A nanobody against a putative bacterial pterin-4-alpha-carbinolamine dehydratase

The surface covered by this nanobody ran from a set of strands, across a loop, and onto neighboring helices, mixing aromatic side chains with charged ones. It belonged to our target, a putative pterin-4-alpha-carbinolamine dehydratase from bacteria.

The target sequence was: MEKLRKEEAQDLIKRLKNWKLQDEQISAQWQFTDFTEAMVFINKVAILAERHGHHPEIFNVYNRVRLTLTTHDAGGLTQKDFDLAMAIDELLS

The starting nanobody was: EVQLVESGGGLVQPGGSLRLSCAASGFSITAFTTYWVRQAPGKGLEWVSEIGPFSGGTKYADSVEGRFTISRDNAKNTLYLQMNSLRPEDTAVYYCAKGDWDDGPPKLDDLSRGQGTLVTVSS

This is the structural model for those sequences.
């Protein structure tokens, strides 16, 4: 898995809806109506992560969720990060 | 910069209908719960309705359930409130609002909201 160049990552982020690129990571956050909706979202993300063989950092308090993606073995962003982020965006389209 | 612009208010007779709009910018309505709140003359803010990032995640105050419908157009980043069977007690300034990154229930006064649109229900 090859680390993306900065220009490649900047182009790929444009295809995403709510994700921010910073410090070799991409992150996004959502505020749901309640804890139950947040947990449904998190579990759907877990299914996608297992299918992709790639997993985000998941932060949750009550109805708020933040996901952070990076590829530790590559020391930065790879296509896997953007593929999973795009799949996650589709859960909410 | 977060901006919310309400429109569609007016004078209507009891039993009438209005559709309110809220154009949002500076954030995505697909990432935050968004709200309709209202303030009747001389009263505090009252929560009316909310819609979350998931389709179908809508909630209503008991006083409006069955008469009001919250919806959104993700492509236009716009929130709507369809108000049917309007009553004099629905008279208020209506605001749309964006949820916050605070732990616990939101305080209505702290939410980012627009300037509001006046709805007057009177004979």
């Amino acid at each position: 898995m090859e680390k993306l160049r900065k220009e490649e990552a900047q182009d790929l982020i444009k295809r995403l809806k709510n994700w921010k690129l910073q410090d070799e990571q991409i992150s996004a956050q959502w505020q749901f109506t309640d804890f139950t909706e947040a947990m449904v979202f998190i579990n759907k993300v877990a299914i996608l992560a297992e299918r992709h063989g790639h997993h985000p950092e998941i932060f949750n308090v009550y109805n708020r969720v933040r996901l952070t993606l990076t590829t530790h073995d590559a020391g930065g962003l790879t296509q896997k990060d953007f593929d999973l982020a795009m799949a996650i965006d589709e859960l909410l389209s | 910069e977060v901006q919310l612009v309400e429109s569609g208010g007016g004078l209507v007779q009891p039993g009438g209908s209005l559709r309110l709009s809220c154009a949002a910018s500076g954030f995505s309505i697909t990432a935050f719960t968004t709200y309709w709140v209202r303030q009747a003359p001389g009263k505090g803010l009252e929560w009316v309705s909310e819609i979350g990032p998931f389709s179908g995640g809508t909630k209503y105050a008991d006083s409006v359930e069955g008469r009001f419908t919250i919806s959104r157009d993700n492509a236009k980043n716009t929130l709507y409130l369809q108000m049917n069977s309007l009553r004099p007690e629905d008279t208020a300034v209506y605001y749309c609002a964006k949820g916050d990154w605070d732990d616990g229930p939101p305080k209505l006064d702290d939410l980012s909201r627009g300037q509001g649109t006046l709805v007057t229900v009177s004979s």

All structures and binding effects here were computed, and none was tested experimentally. A script made each replacement on the best binder so far, which I'll call the working design. Replaced residues always belong to the binder, and numbering runs sequentially along each chain, without an antibody scheme.

The first design put serine in place of Ala31, a CDR1 residue whose backbone hydrogen-bonded to that of target Gln31. The model left the interface about as strong as before, and alanine stayed. Serine kept the backbone bond and added a hydrogen bond to target Asn18, perhaps gaining only enough to repay the cost of shedding water.

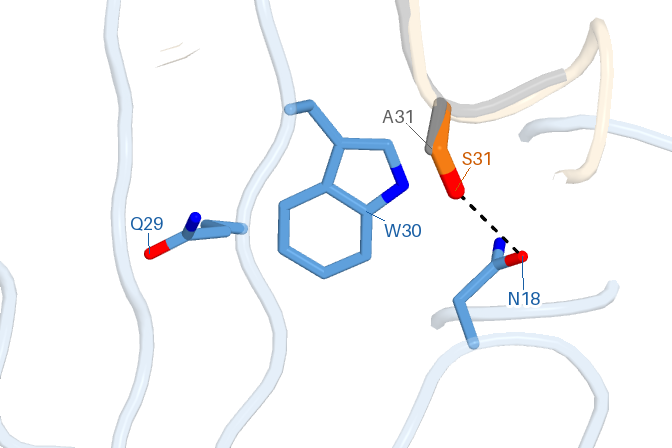
Serine (orange) in place of Ala31 (gray), with target Asn18, Gln29 and Trp30 in blue. Here and below, any dashes link polar atoms that lie close in one sampled model; a bond that most other predictions lack is treated as absent in the text.

In CDR2 came asparagine in place of Pro53 and arginine in place of Phe54. The proline had rested against target Gln31, Phe32 and Leu92, and the phenylalanine against target Phe32, Glu37, Val40, Phe41, Lys44 and Leu92. Against the working design, the pair lowered predicted affinity. No reliable pose emerged, but polar side chains probably suited this largely hydrophobic patch poorly.

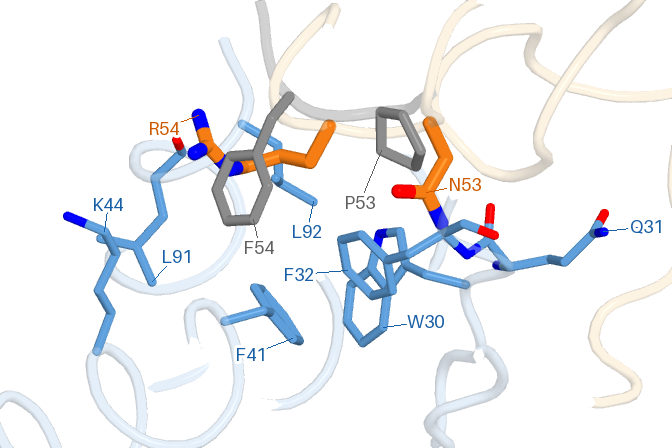
Asparagine and arginine in place of Pro53 and Phe54, laid onto the earlier pose near target Phe32, Phe41 and Leu92.

Next was asparagine in place of Lys59, which had formed a salt bridge from CDR2 to target Asp34. Expected affinity fell below that of the working design. The binder's placement was uncertain, though a shorter, neutral side chain would presumably forfeit that charge pairing.

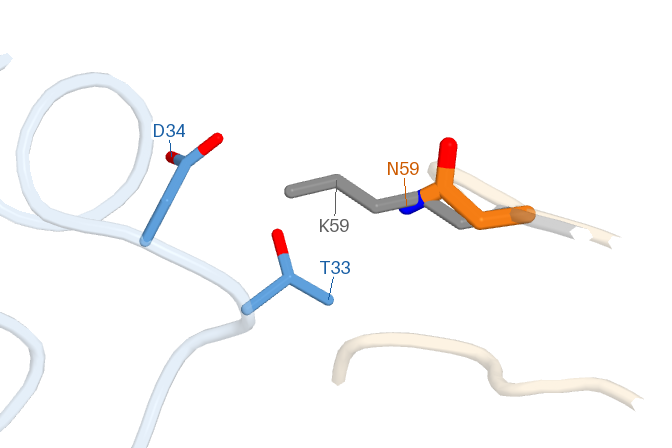
Asparagine in place of Lys59, beside target Thr33 and Asp34.

Another design put isoleucine in place of Thr33 and threonine in place of Gly104. Binder Thr33 had paired backbones with target Gln31 and hydrogen-bonded to the main chain of target Gln31, Phe32 and Thr33; the CDR3 glycine had grazed target Tyr62. The model predicted a weaker interface and offered no dependable pose. Losing the hydroxyl at position 33 was a plausible cause, although neither replacement was tried alone.

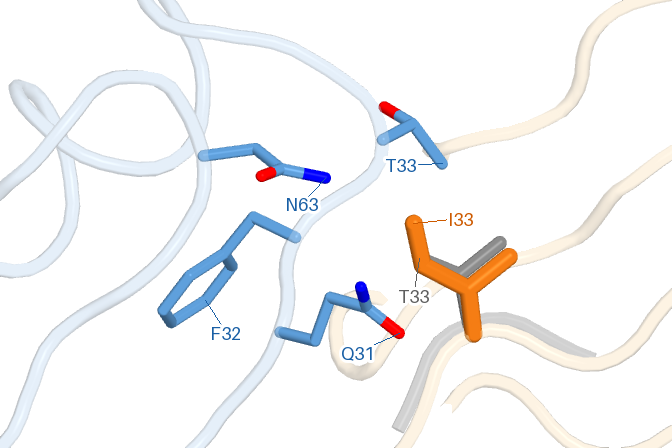
Isoleucine in place of binder Thr33, with target Gln31, Phe32 and Thr33.

Then came threonine in place of Ser28, which had hydrogen-bonded to target Asn18, and tyrosine in place of Trp101, whose ring had reached from CDR3 to target Gln29, Phe59, Arg64 and Val65. With the working design as the baseline, these reduced computed affinity. The pose was unresolved. Tyrosine's hydroxyl may have been awkward to bury, or threonine's branching may have disturbed CDR1.

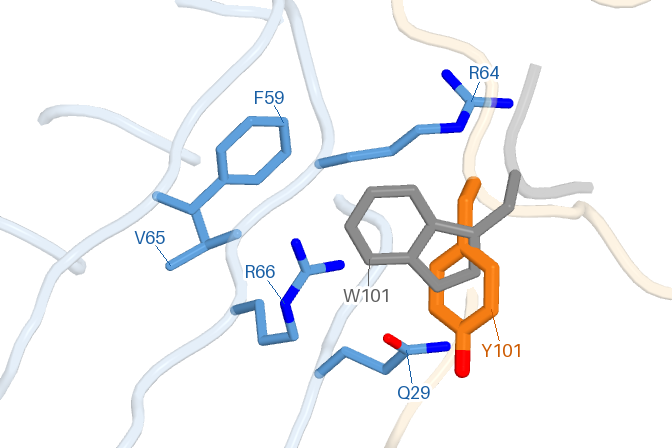
Tyrosine in place of Trp101, laid onto the earlier pose near target Gln29, Phe59 and Arg64.

Valine in place of Thr30 changed another CDR1 hydrogen-bond partner of target Asn18. Predicted affinity decreased relative to the working design. The model could not place this binder with confidence, but valine resembles threonine in shape, so the missing hydroxyl was a reasonable suspect.

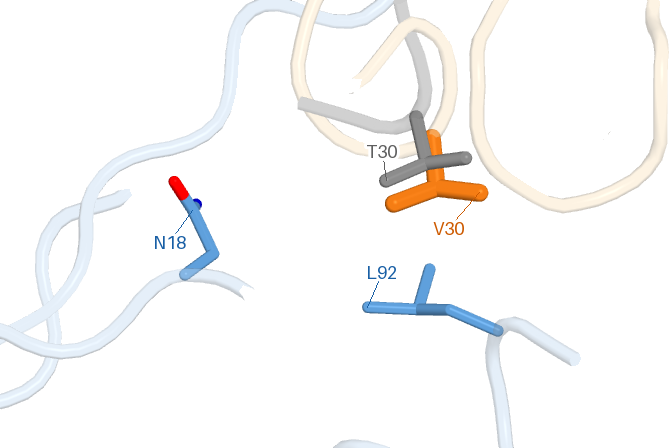
Valine in place of Thr30, near target Asn18 and Leu92.

Leucine in place of Ala31 revisited the backbone pairing with target Gln31. According to the model, it weakened the interface. Without a trustworthy pose, I could only infer that a larger side chain fitted poorly where the backbones met.

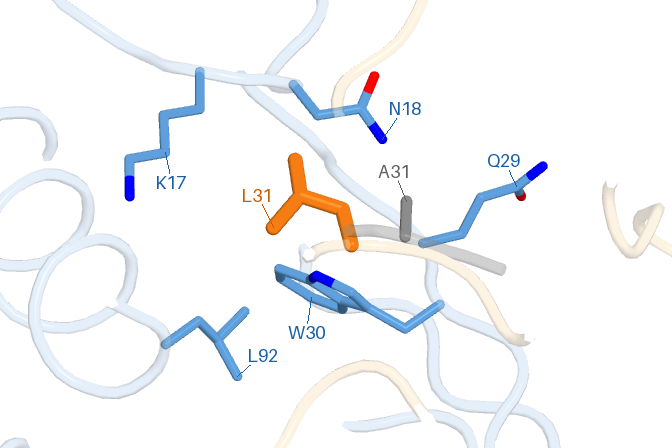
Leucine in place of Ala31, near target Asn18, Gln29 and Trp30.

Serine in place of Gly57 altered a CDR2 position that had only brushed target Thr33 and Glu37. Compared with the working design, it raised predicted affinity, and it was carried forward. The serine hydrogen-bonded to target Glu37, while binder Thr30 lost its bond to target Asn18. A small hydrogen-bond donor probably suited this acidic edge of the site.

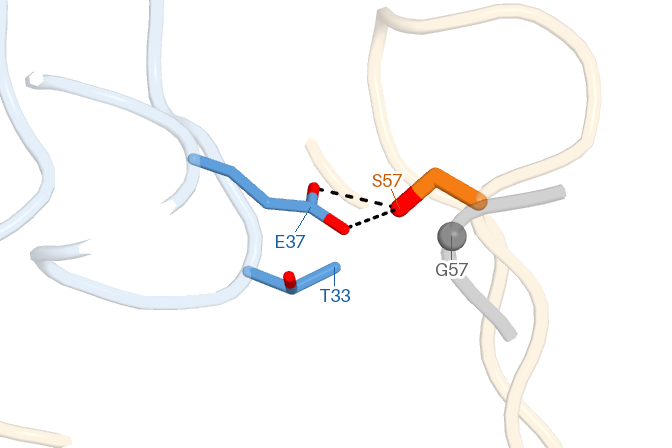
Serine in place of Gly57, beside target Thr33 and Glu37.

The next design had aspartate in place of Pro53 and leucine in place of Phe54, the pair that had covered the patch around target Phe32, Phe41 and Leu92. Computed affinity dropped far below that of the working design, and no convincing pose was found. Burying a carboxylate, giving up the aromatic ring or loosening the loop could each have contributed.

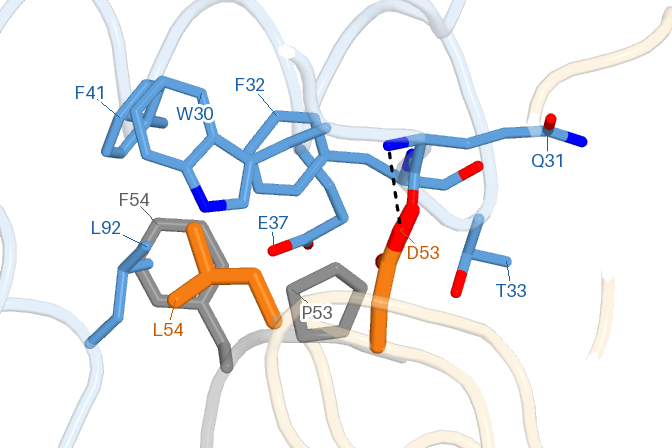
Aspartate and leucine in place of Pro53 and Phe54, with target Phe32, Phe41 and Leu92.

Threonine in place of Ser55, which had no lasting target contact, came with glutamate in place of Ser57, the partner of target Glu37. The modeled interface weakened. Binder Thr55 packed against and hydrogen-bonded to target Glu37, and binder Glu57 bonded to target Thr33, but its charge lay near target Asp34 and Glu37. Binder Pro53 also slipped off target Leu92, and binder Phe54 off target Glu37. Repulsion and poorer packing probably outweighed the new bonds.

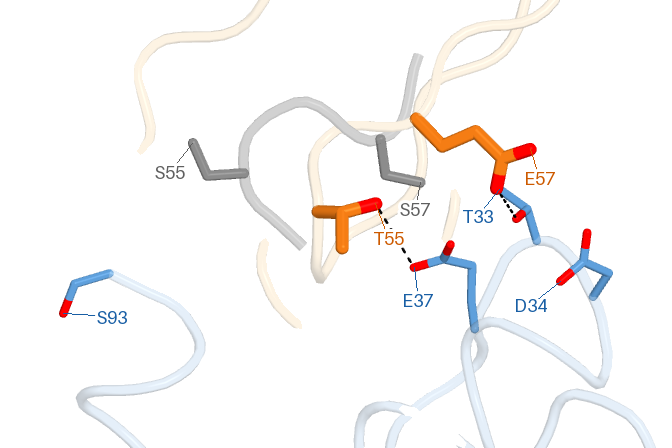
Threonine and glutamate in place of Ser55 and Ser57, near target Thr33, Asp34 and Glu37.

Arginine in place of Phe54, the ring against the target's helices, was then paired with glutamate in place of Gly99, which had lightly touched target Gln31. Against the working design, they lowered expected affinity sharply. The pose was doubtful, but charge on the hydrophobic patch was again a likely problem, and glutamate may have crowded CDR3.

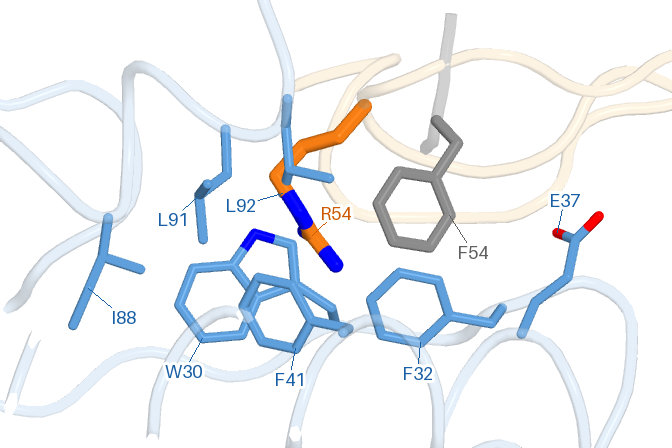
Arginine in place of Phe54, laid onto the earlier pose near target Phe32, Phe41 and Leu92.

Lysine in place of Ala31 came with glutamate in place of Asp102. The alanine had lain against target Trp30 while bonding to target Gln31, and the aspartate had made a backbone hydrogen bond with target Arg64. Predicted affinity ended far below the working design's, with no settled pose. Lysine may have been too bulky, though its share of the loss was unknown.

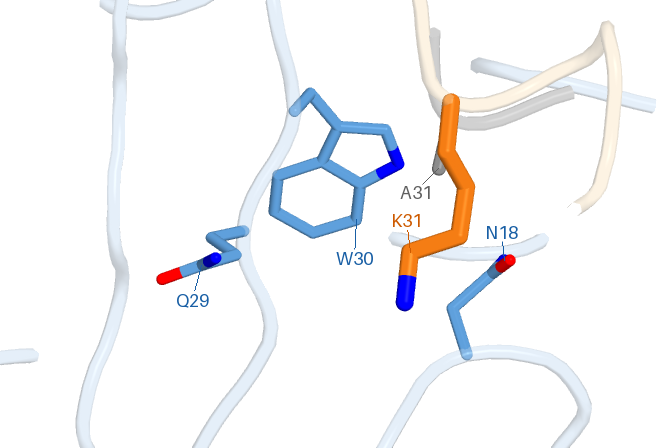
Lysine in place of Ala31, with target Asn18, Gln29 and Trp30.

Isoleucine in place of Asp102 changed that CDR3 partner of target Arg64 on its own. The model indicated a weaker interface and left the contacts uncertain. A branched, hydrophobic residue might have distorted the loop or sacrificed a general attraction to the arginine.

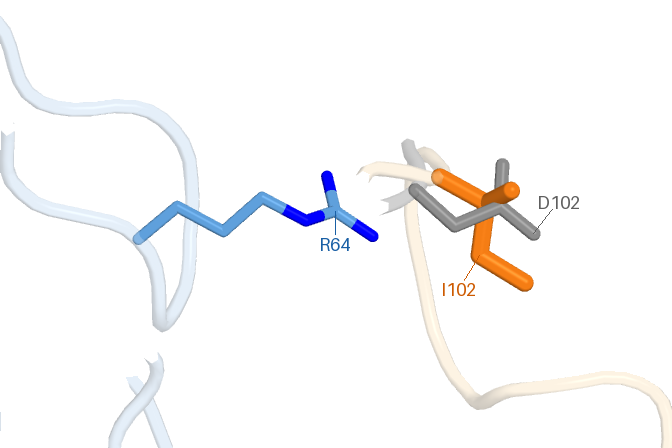
Isoleucine in place of Asp102, beside target Arg64.

Further along CDR3 came lysine in place of Asp103, which had formed a salt bridge with target Arg64, and aspartate in place of Pro105, which had leaned on target Tyr62. Together they raised computed affinity above the working design's, and both were kept. The lysine made no stable contact, and the new aspartate still met target Tyr62. Binder Phe32 gained packing against target Gln31 and binder Trp101 a backbone hydrogen bond with target Arg64, while binder Asp100 lost its backbone bond with target Gln31. The loop may have settled more favorably, but neither replacement could be credited alone.

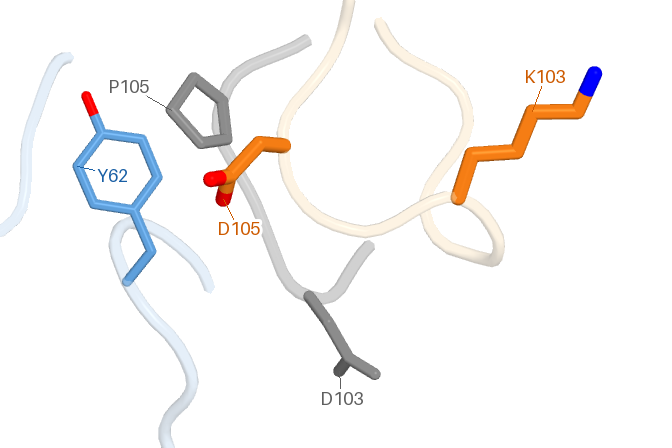
Lysine and aspartate in place of Asp103 and Pro105, near target Tyr62, with the old binder laid onto the new pose.

On this background, leucine in place of Ala31 again changed the residue adjoining target Trp30 and Gln31. Expected affinity decreased relative to the working design. Leucine kept those contacts and reached target Asn18, but binder Pro53 lost its packing with target Leu92. Extra bulk in CDR1 may have nudged CDR2 away.

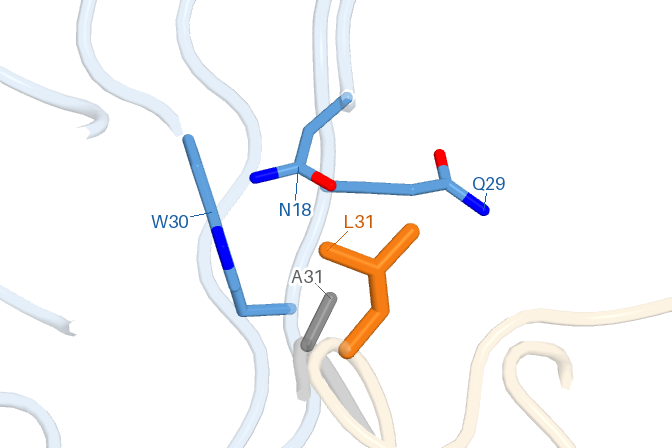
Leucine in place of Ala31, beside target Asn18, Gln29 and Trp30.

Leucine in place of Ile29, which had no persistent target contact, accompanied phenylalanine in place of Trp101. The tryptophan had lain against target Gln29, Phe59, Arg64, Val65 and Arg66, with a backbone bond to that Arg64. The model predicted a stronger interface, and both replacements joined the working design. The contacts were unchanged and did not explain the gain. A compact ring without tyrosine's hydroxyl may have fitted better, or leucine may have steadied CDR1.

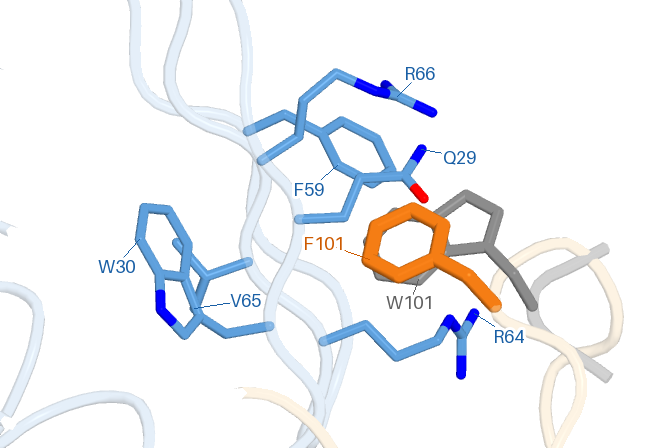
Phenylalanine in place of Trp101, among target Gln29, Phe59, Arg64, Val65 and Arg66.

Serine in place of Ala31, still against target Trp30 and Gln31, was combined with arginine in place of Pro106, a CDR3 residue without a regular target partner. With the working design as the baseline, predicted affinity fell steeply. Serine kept the backbone pairing and bonded to target Asn18, and binder Ser55 bonded to target Glu37. However, position 31 no longer packed against target Trp30, nor binder Pro53 against target Leu92, and those losses may have mattered more.

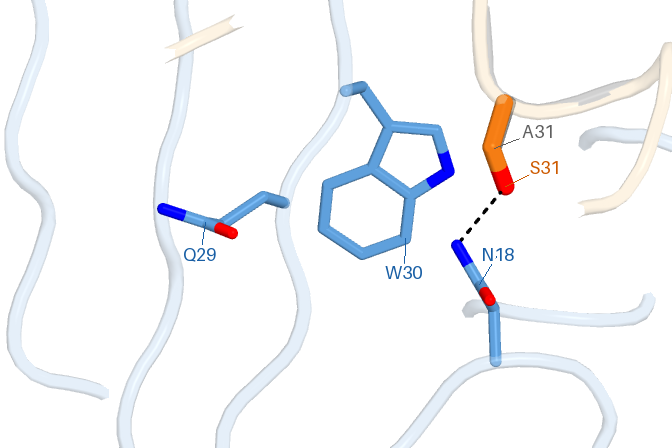
Serine in place of Ala31, near target Asn18, Gln29 and Trp30.

Arginine in place of Pro106, the same unengaged proline, was then tried alone. Computed affinity increased over the working design, and arginine was retained. It only skimmed target Thr33, too little to explain the gain, though attraction to nearby acidic residues was possible. This implicated binder Ser31 in the preceding loss, alone or combined with arginine, despite its neutral showing in the starting design.

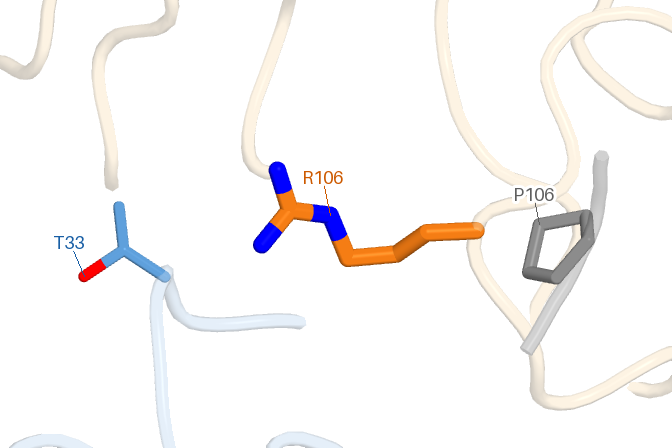
Arginine in place of Pro106, near target Thr33.

Leucine in place of Phe32, which had packed against target Gln29 and Gln31, came with isoleucine in place of Phe54, which had spanned the helical patch. The model predicted a much weaker interface. Leucine scarcely reached target Gln31, and isoleucine kept only target Phe32 and Glu37. Binder Thr30 regained its bond to target Asn18, and target Trp30 exchanged contact with binder Ala31 for binder Phe101. The smaller side chains probably could not cover what the rings had, although their effects were not separated.

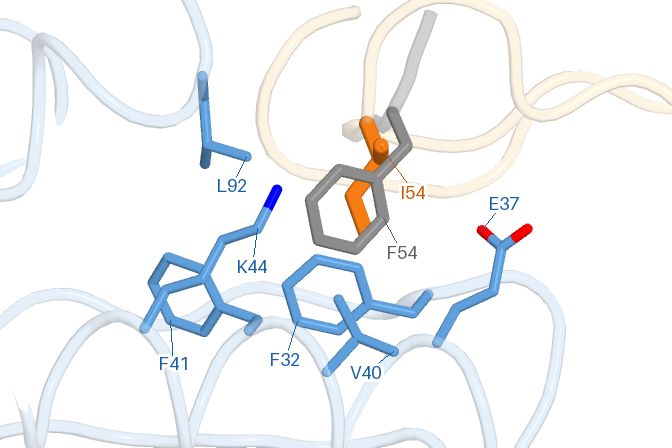
Isoleucine in place of Phe54, with target Phe32, Glu37, Val40, Phe41, Lys44 and Leu92.

The best design overall carried Leu29, Ser57, Phe101, Lys103, Asp105 and Arg106. It had a confidently modeled interface and was predicted to bind far better than the starting nanobody.

Its sequence was: EVQLVESGGGLVQPGGSLRLSCAASGFSLTAFTTYWVRQAPGKGLEWVSEIGPFSGSTKYADSVEGRFTISRDNAKNTLYLQMNSLRPEDTAVYYCAKGDFDKGDRKLDDLSRGQGTLVTVSS

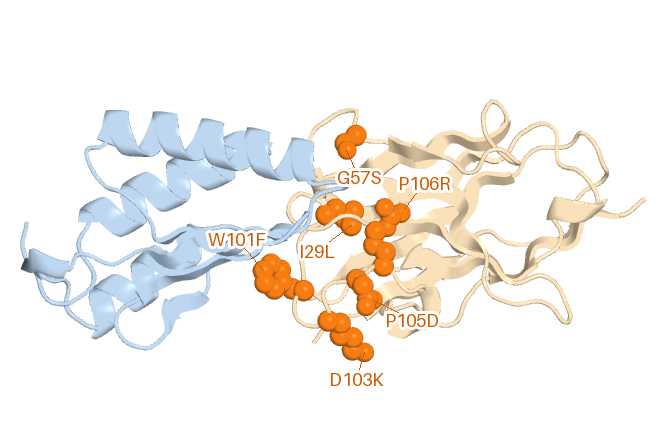
The final complex, with the target pale blue, the binder pale orange and side chains that differ from the start as orange spheres.

So what did this target want? The predictions favored a binder whose Ala31 and Thr33 paired with the backbone of target Gln31, with a small, nonpolar side chain at position 31 and a hydroxyl retained at 33. Around that pairing they favored rings: binder Phe32 against target Gln29 and Gln31, binder Pro53 and Phe54 on the hydrophobic patch, and binder Phe101 over the strands. At the acidic edge, they favored a positive Lys59 on the binder for target Asp34 and a small donor, binder Ser57, for target Glu37.

They disfavored bulk at binder position 31, valine at 30, isoleucine at 102, the design with an acid at 57, and every design that gave up Phe54, though that ring was never replaced alone. The stretch of CDR3 from 103 to 106 allowed more change. Above all, the predictions favored preserving the packing, since designs that lost contact between binder Pro53 and target Leu92 fared worse even when they gained hydrogen bonds.